# Editing a Helical Minibinder Against a LAGLIDADG Homing Endonuclease Domain Protein

The starting design was a 90-residue minibinder that laid its first and third helices across the strands, loops and a short helical stretch of its target, a LAGLIDADG homing endonuclease domain-containing protein.

Target sequence: MLFVKLEPGYILGFVEGEGTFNLVRYPEGRIRPQFLVFNTNREILESIKETLKVNAPIFEVSRVEDLIKRTKNTYRLQVRSKEDLVKVVRFFEKRRPIVKRDDYKIFKDCFDNWITKR

Starting binder sequence: QLLVEFNFKNRNFTDYEVEEFFDKLYNSFKKFLVSAKSPDDKNKVFRVFLKQLKQLAKELIKNGVDKEDAEDQVYEFKQEMLSIFDAALQ

Predicted starting complex, target first:
């Protein structure tokens, strides 16, 4: 399946609006970085995935109303593997977010600490 | 025994393949949850699929997947299951 390749500036702008540089906290206190992009259009998420060259899943985000009424859902591209997060970091180190500068910095610091651990 | 059929021929799973196994089970859970008509049936679906989630992790670990990674996937998908299950009971 062919997806539209996106310009880097388009991805940066899209992520500033629709993306999240997140930390996942587990019950035992471990923290790991996570990169998320949400949209109702699954195809744009596939294009981002192709352009970033990540092999990460796109999940359907189910809400109470959507589950009961079987209406449209939001999709979530979820990047969490070490291999793929390296690619995400490489992309944004060359193209630092403006709107999400602080979020990215926190995410990047977590990534740097996490990527060196077993 | 797993309700969803998985192919475990490959003993060197990528992170993507592992995530896809859990997502496949989760998507099946959503289908069964929607189809269950009573709160009792929905409870049964939840309990069955929680067991399936843990069993999937055990099979993946047996086939070489890192234990911590598999158990983290169980935790994350369990939280997704709880959220939708609670919503479906209302």
């Amino acid at each position: 399946m062919l997806f539209v390749k996106l310009e880097p500036g388009y991805i940066l702008g899209f992520v500033e609006g629709e993306g999240t540089f997140n930390l996942v906290r587990y019950p035992e206190g471990r923290i790991r970085p996570q990169f998320l992009v949400f949209n109702t259009n699954r195809e744009i998420l596939e294009s981002i995935k192709e352009t970033l060259k990540v092999n990460a899943p796109i999940f359907e985000v189910s809400r109470v109303e959507d589950l009961i009424k079987r209406t449209k859902n939001t999709y979530r591209l979820q990047v969490r593997s070490k291999e793929d997060l390296v690619k995400v970091v490489r992309f944004f180190e060359k193209r630092r977010p403006i709107v999400k500068r602080d979020d990215y910095k926190i995410f990047k610091d977590c990534f740097d600490n996490w990527i060196t651990k077993r | 025994q797993l309700l969803v059929e998985f192919n475990f021929k490959n003993r060197n799973f990528t992170d993507y393949e592992v995530e896809e196994f859990f997502d496949k089970l989760y998507n099946s859970f959503k289908k069964f949850l929607v189809s269950a008509k009573s709160p009792d049936d929905k409870n049964k679906v939840f309990r069955v699929f929680l067991k399936q989630l843990k069993q999937l992790a055990k099979e993946l670990i047996k086939n070489g997947v890192d234990k911590e990674d598999a158990e983290d996937q169980v935790y994350e998908f369990k939280q997704e299951m709880l959220s939708i299950f609670d919503a479906a009971l209302q």

Helix 1 ran from the target's Asn55 and Ser81, past Pro57 and Phe59, to Leu67. Helix 3 presented acidic side chains to the target's Arg30, Arg76 and Arg80, lay against its Tyr26 and Pro27, and ended beside its Val64 and Leu67.

All structures and effects on binding described here came from computation, not experiment. Each round edited the binder's parent sequence, meaning the best design up to that point, and was compared with it.

## Round 1: Tyr16→Glu

In the presence of Tyr16→Glu, predicted binding to the target was diminished. Tyr16, in helix 1, had rested against the target's Asn55 and Ala56, whereas the variant could not be placed reliably. A smaller, charged side chain probably could not replace the broad surface that the ring offered this loop.

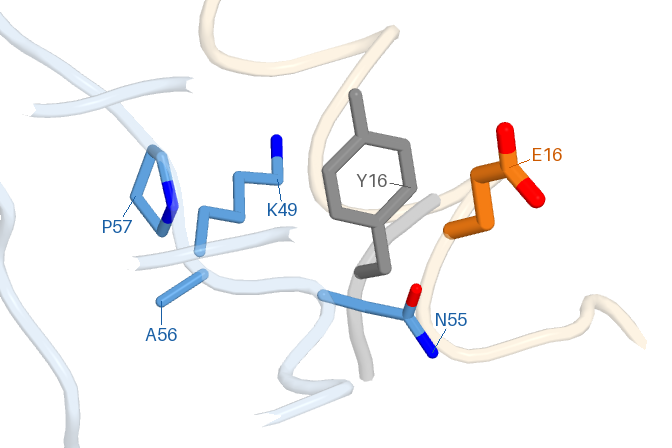
Tyr16→Glu near the target's Asn55, Ala56 and Pro57, with the old side chain in gray, the new one in orange and target residues in blue. Throughout, dashed lines are the polar contacts of just the one model drawn; a bond that most other predictions lack is treated as absent in the text.

## Round 2: Asp72→Met and Ile84→Leu

Binding-wise, the variant with Asp72→Met and Ile84→Leu was predicted to be impaired. In helix 3, Asp72 had touched the target's Tyr26 and formed a salt bridge with its Arg30, while Ile84 had met its Ser62 and Leu67. No dependable binding arrangement emerged. Methionine cannot form that salt bridge, but the reshaped side chain at position 84 may also have contributed.

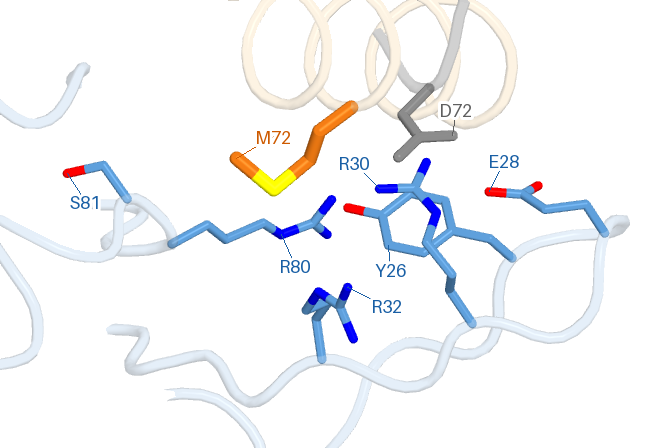
Asp72→Met beside the target's Tyr26, Glu28 and Arg30.

## Round 3: Glu76→Gln and Ala87→Val

Glu76→Gln and Ala87→Val were modeled together and appeared to impair binding. Glu76, in helix 3, had hydrogen-bonded to the target's Tyr26 and paired with its Arg80, and Ala87 had sat against the target's Val64. The variant's position was uncertain. Glutamine removes a charge and valine adds bulk, and this round could not separate the two effects.

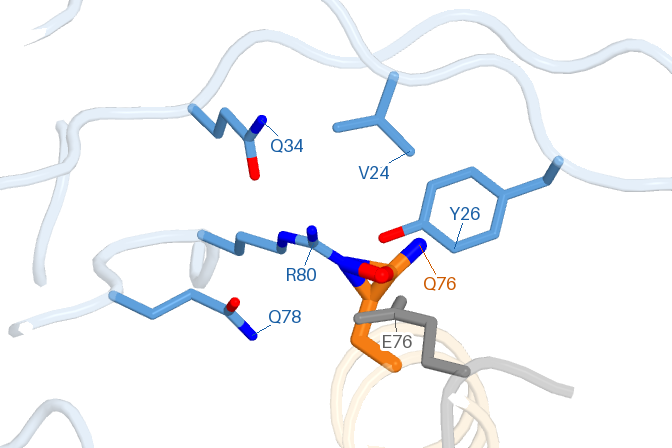
Glu76→Gln with the target's Tyr26, Gln78 and Arg80.

## Round 4: Asp72→Met and Gln73→Tyr

With Asp72→Met and Gln73→Tyr applied, binding was expected to be reduced. Gln73 had only grazed the target's Arg80, and the model gave no trustworthy placement in which to judge the tyrosine. As in round 2, the charge facing the target's Arg30 had been removed, a plausible shared cause that neither round isolated.

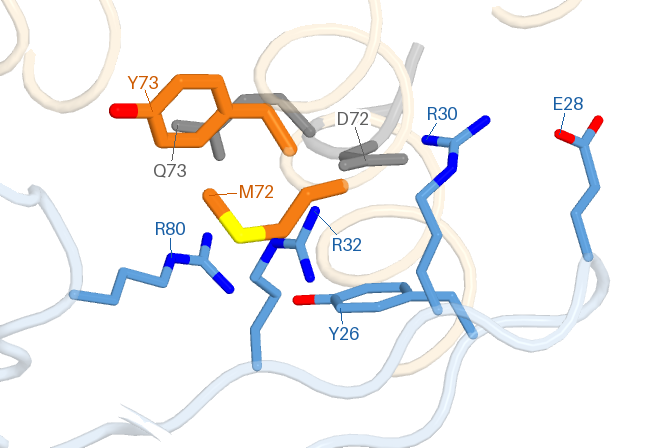
Asp72→Met and Gln73→Tyr near the target's Tyr26, Arg30 and Arg80.

## Round 5: Asp15→Leu

In the presence of Asp15→Leu, modeled binding was diminished. Asp15, in helix 1, had lain against the target's Ser81, and the leucine variant found no well-defined orientation. Aspartate had no salt bridge to lose, so the contacts did not explain the result.

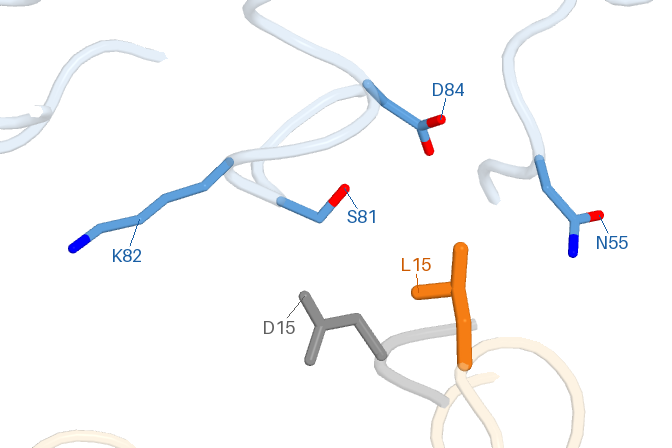
Asp15→Leu, laid onto the earlier design's pose, near the target's Asn55, Ser81 and Lys82.

## Round 6: Lys31→Asn

Binding-wise, the Lys31→Asn variant was computed to be impaired. Lys31 had made no consistent contact with the target, yet the variant could not be positioned with certainty. Asparagine suits helices less well than lysine does, so an indirect effect on helix 1 was possible.

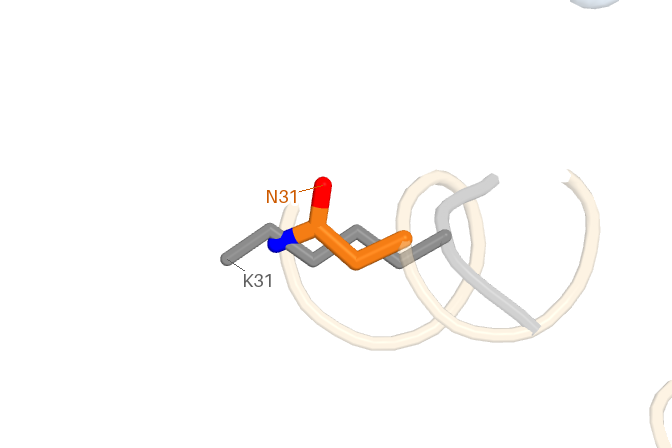
Lys31→Asn, with no target residue close enough to be drawn.

## Round 7: Glu20→Asn and Glu68→Trp

The model here carried Glu20→Asn and Glu68→Trp, which appeared to impair binding. Glu20, in helix 1, had merely brushed the target's Pro57, whereas Glu68, in helix 3, had formed a salt bridge with its Arg30. How the variant sat was unresolved. Exchanging that acid for a bulky, neutral ring was a plausible cause, although the asparagine could not be ruled out.

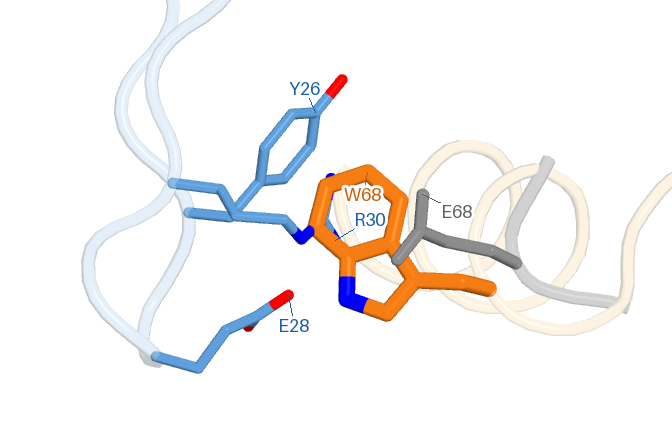
Glu68→Trp, laid onto the earlier design's pose, beside the target's Tyr26, Glu28 and Arg30.

## Round 8: Tyr75→Leu and Glu80→Gln

With Tyr75→Leu and Glu80→Gln applied, predicted binding was reduced. In helix 3, Tyr75 had leaned on the target's Tyr26 and Pro27, and Glu80 had paired with its Arg76. No convincing complex was obtained. Flat rings stack well against tyrosine and proline, so the loss of the ring, the charge or both may have mattered.

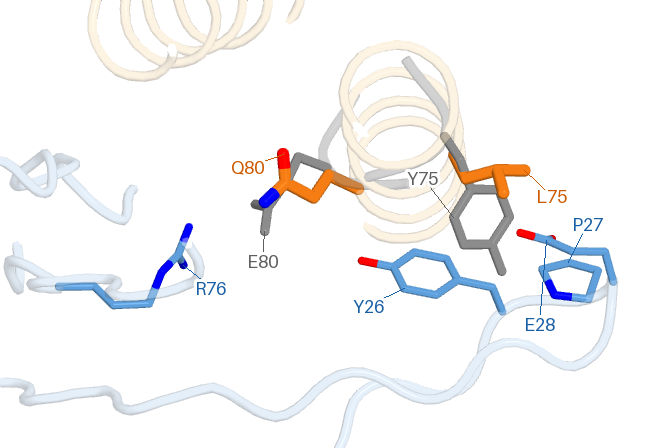
Tyr75→Leu and Glu80→Gln with the target's Tyr26, Pro27 and Arg76.

## Round 9: Asp72→Leu and Gln73→Ile

In the presence of Asp72→Leu and Gln73→Ile, computed binding was diminished, and the binder's placement was again unclear. Asp72 had lain near the like charge of the target's Glu28, but three variants lacking this acid had now fared worse. Its attraction to the target's Arg30 may have outweighed that repulsion, though each variant carried a second edit.

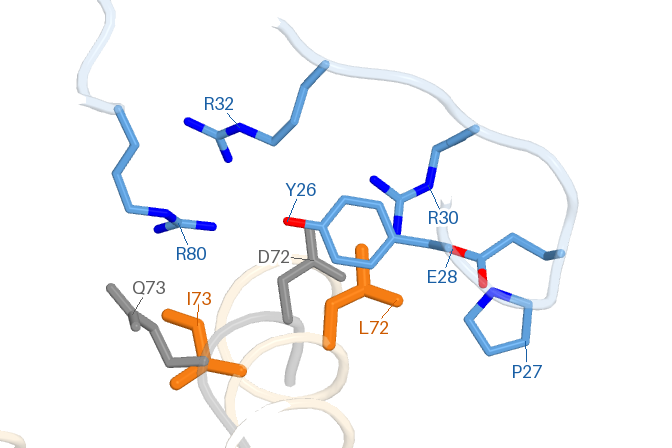
Asp72→Leu and Gln73→Ile, laid onto the earlier design's pose, near the target's Tyr26, Glu28, Arg30 and Arg80.

## Round 10: Ala87→Val

Binding-wise, the Ala87→Val variant was predicted to be impaired. The alanine had touched the target's Val64, and the valine variant did not settle into a reliable position. A β-branched side chain may have crowded this contact or suited the end of helix 3 poorly. Because this edit was unfavorable alone, round 3 could not be blamed specifically on Glu76→Gln.

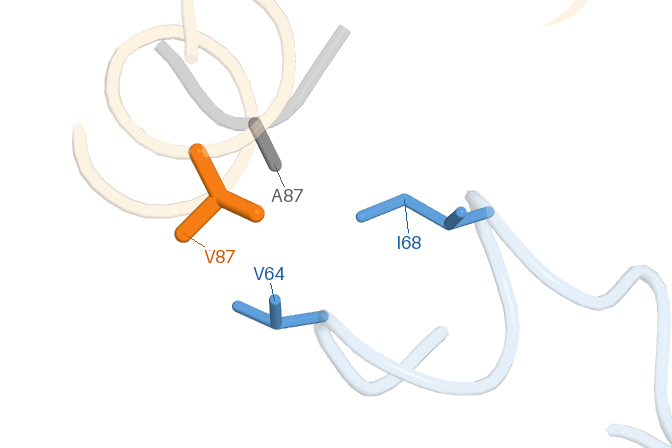
Ala87→Val beside the target's Val64 and Ile68.

## Round 11: Asp15→Leu and Glu20→Val

Asp15→Leu and Glu20→Val were modeled as a pair and appeared to enhance binding. Leu15 lay against the target's Arg80 as well as Ser81, while Val20 lost the faint contact with the target's Pro57 and made no lasting new one. Nearby, the binder's Glu19 stopped packing against the target's Arg80 and gained a hydrogen bond to its Gln78.

Leucine can cover the hydrocarbon portion of an arginine, but it had fared worse alone in round 5. Adding Val20 thus made the difference, perhaps by letting helix 1 sit differently, although it was never tested without Leu15. Both edits entered the parent sequence.

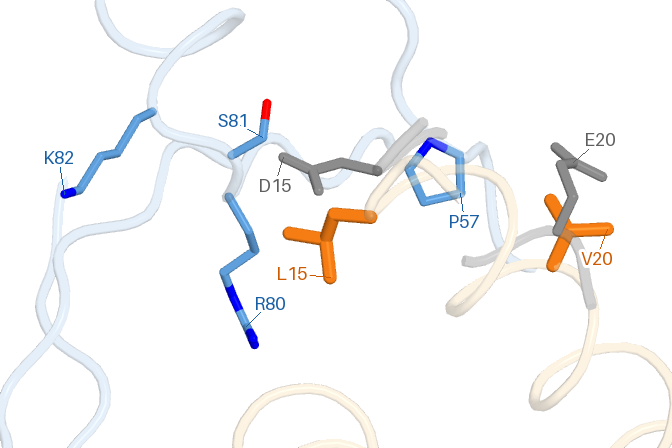
Asp15→Leu and Glu20→Val near the target's Pro57, Arg80 and Ser81.

## Round 12: Glu76→Asp

With Glu76→Asp applied, binding was expected to be greatly reduced. Glu76 had engaged the target's Tyr26 and Arg80 at once, and the variant had no credible binding arrangement. Aspartate keeps the charge but is one methylene shorter, suggesting that the acid needed glutamate's reach to serve both partners.

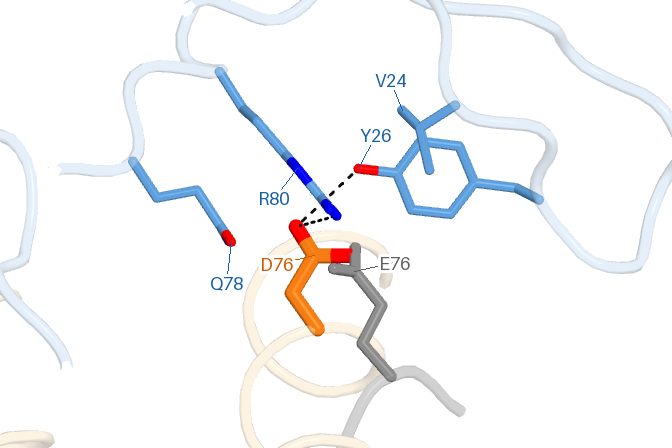
Glu76→Asp with the target's Val24, Tyr26, Gln78 and Arg80.

## Round 13: Lys30→Leu

In the presence of Lys30→Leu, predicted binding was sharply diminished. In the parent sequence, Lys30 of helix 1 had rested on the target's Leu67, but the variant could not be located reliably on the target. A hydrophobic neighbor evidently did not make leucine suitable. Lysine's length, flexibility or charge may have been needed.

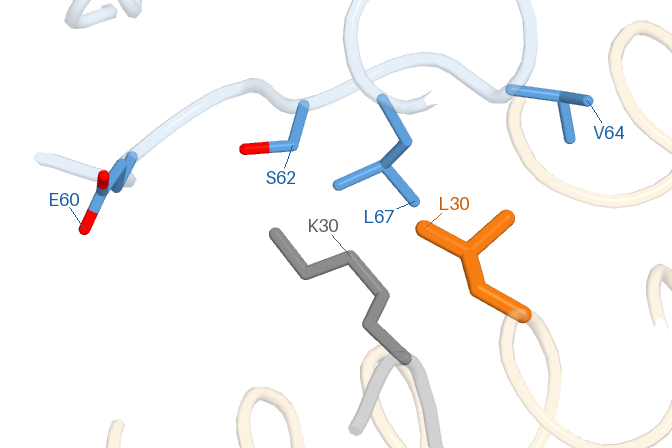
Lys30→Leu near the target's Glu60, Ser62 and Leu67.

## Round 14: Ile84→Val and Ala88→Gly

Binding-wise, the variant with Ile84→Val and Ala88→Gly was computed to be severely impaired. In the parent sequence, Ile84 had only skimmed the target's Val64, and Ala88 had made no regular contact. The variant's orientation was undetermined. Valine offers less surface and glycine tends to loosen helices, so either could have undermined the end of helix 3.

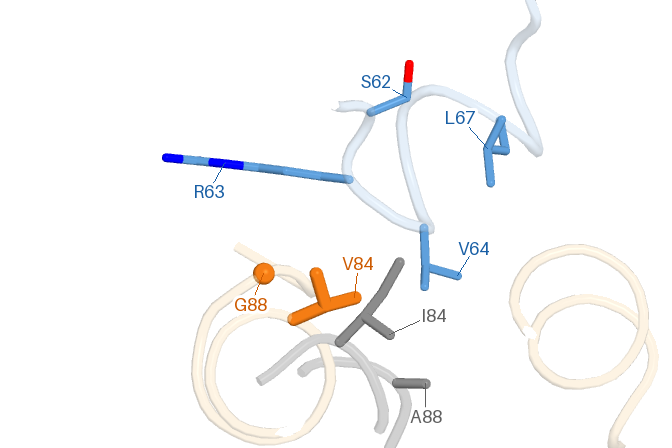
Ile84→Val and Ala88→Gly near the target's Arg63, Val64 and Leu67.

## Round 15: Ile84→Phe

What was modeled in this case was Ile84→Phe, and it appeared to enhance binding greatly. Where isoleucine had scarcely reached the target's Val64, phenylalanine packed against its Arg63, Val64 and Leu67. The binder's Ala88 also came into contact with that valine. The larger ring probably filled space against this mostly nonpolar patch, consistent with the poorer results of the leucine and valine variants, although those had carried other edits. Phe84 joined the parent sequence.

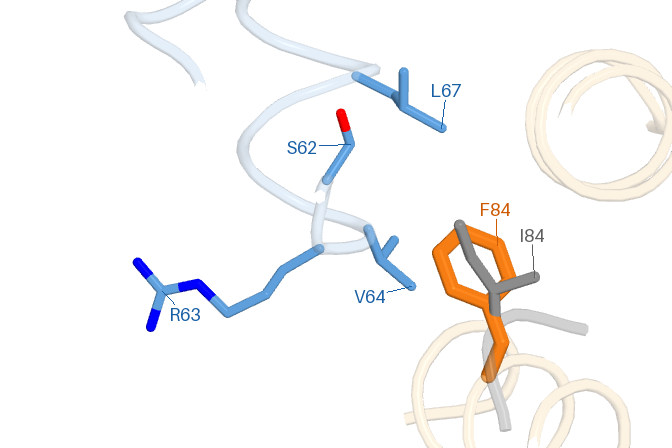
Ile84→Phe beside the target's Ser62, Arg63, Val64 and Leu67.

## Round 16: Glu68→Asp and Ala88→Ser

With Glu68→Asp and Ala88→Ser applied, modeled binding was reduced. Asp68 kept the salt bridge with the target's Arg30 and no longer lay close to its Glu28, while Ser88 still touched the target's Val64. These contacts did not account for the decline. Both new residues favor helices less than those they replaced, which might have contributed, and neither was kept.

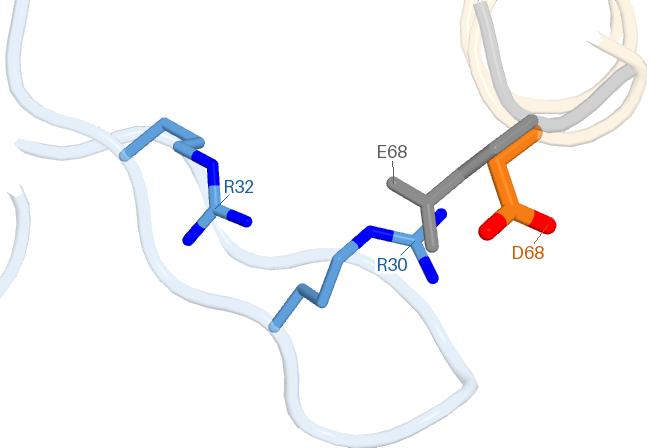
Glu68→Asp near the target's Arg30 and Arg32.

## The resulting design and the target's preferences

The best design came from round 15 and carried Asp15→Leu, Glu20→Val and Ile84→Phe. Its interface was modeled with confidence, and its predicted binding was far better than that of the starting design.

Final binder sequence: QLLVEFNFKNRNFTLYEVEVFFDKLYNSFKKFLVSAKSPDDKNKVFRVFLKQLKQLAKELIKNGVDKEDAEDQVYEFKQEMLSFFDAALQ

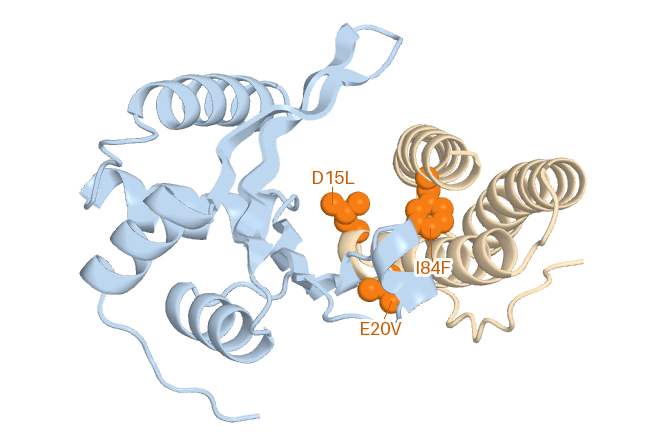
The whole final complex, with the target in pale blue, the binder in pale orange and side chains that differ from the start as orange spheres.

The predictions favored a large aromatic side chain at binder position 84, covering the target's Arg63, Val64 and Leu67, with alanines retained at 87 and 88. The binder's Lys30 and Val34 also lay against the target's Leu67.

Elsewhere in helix 3, the predictions favored acids facing arginines: Glu68 and Asp72 for the target's Arg30, and a full-length Glu76 for its Tyr26 and Arg80. The binder's Tyr75 covered the target's Tyr26 and Pro27. Of these positions, only 76 was edited alone.

In helix 1, they favored keeping Tyr16, which in the final model packed against the target's Asn55 to Pro57 and hydrogen-bonded to its Ser81 and Asp84. The binder's Glu19 engaged the target's Gln78 and Arg80, and Leu15 was favored only alongside Val20.

The predictions argued against shortening or neutralizing the helix 3 acids, replacing the interface tyrosines, or introducing Leu30, Asn31 or Val87. Added hydrophobic bulk was most clearly favored where a side chain had fallen just short of a nonpolar patch on the target.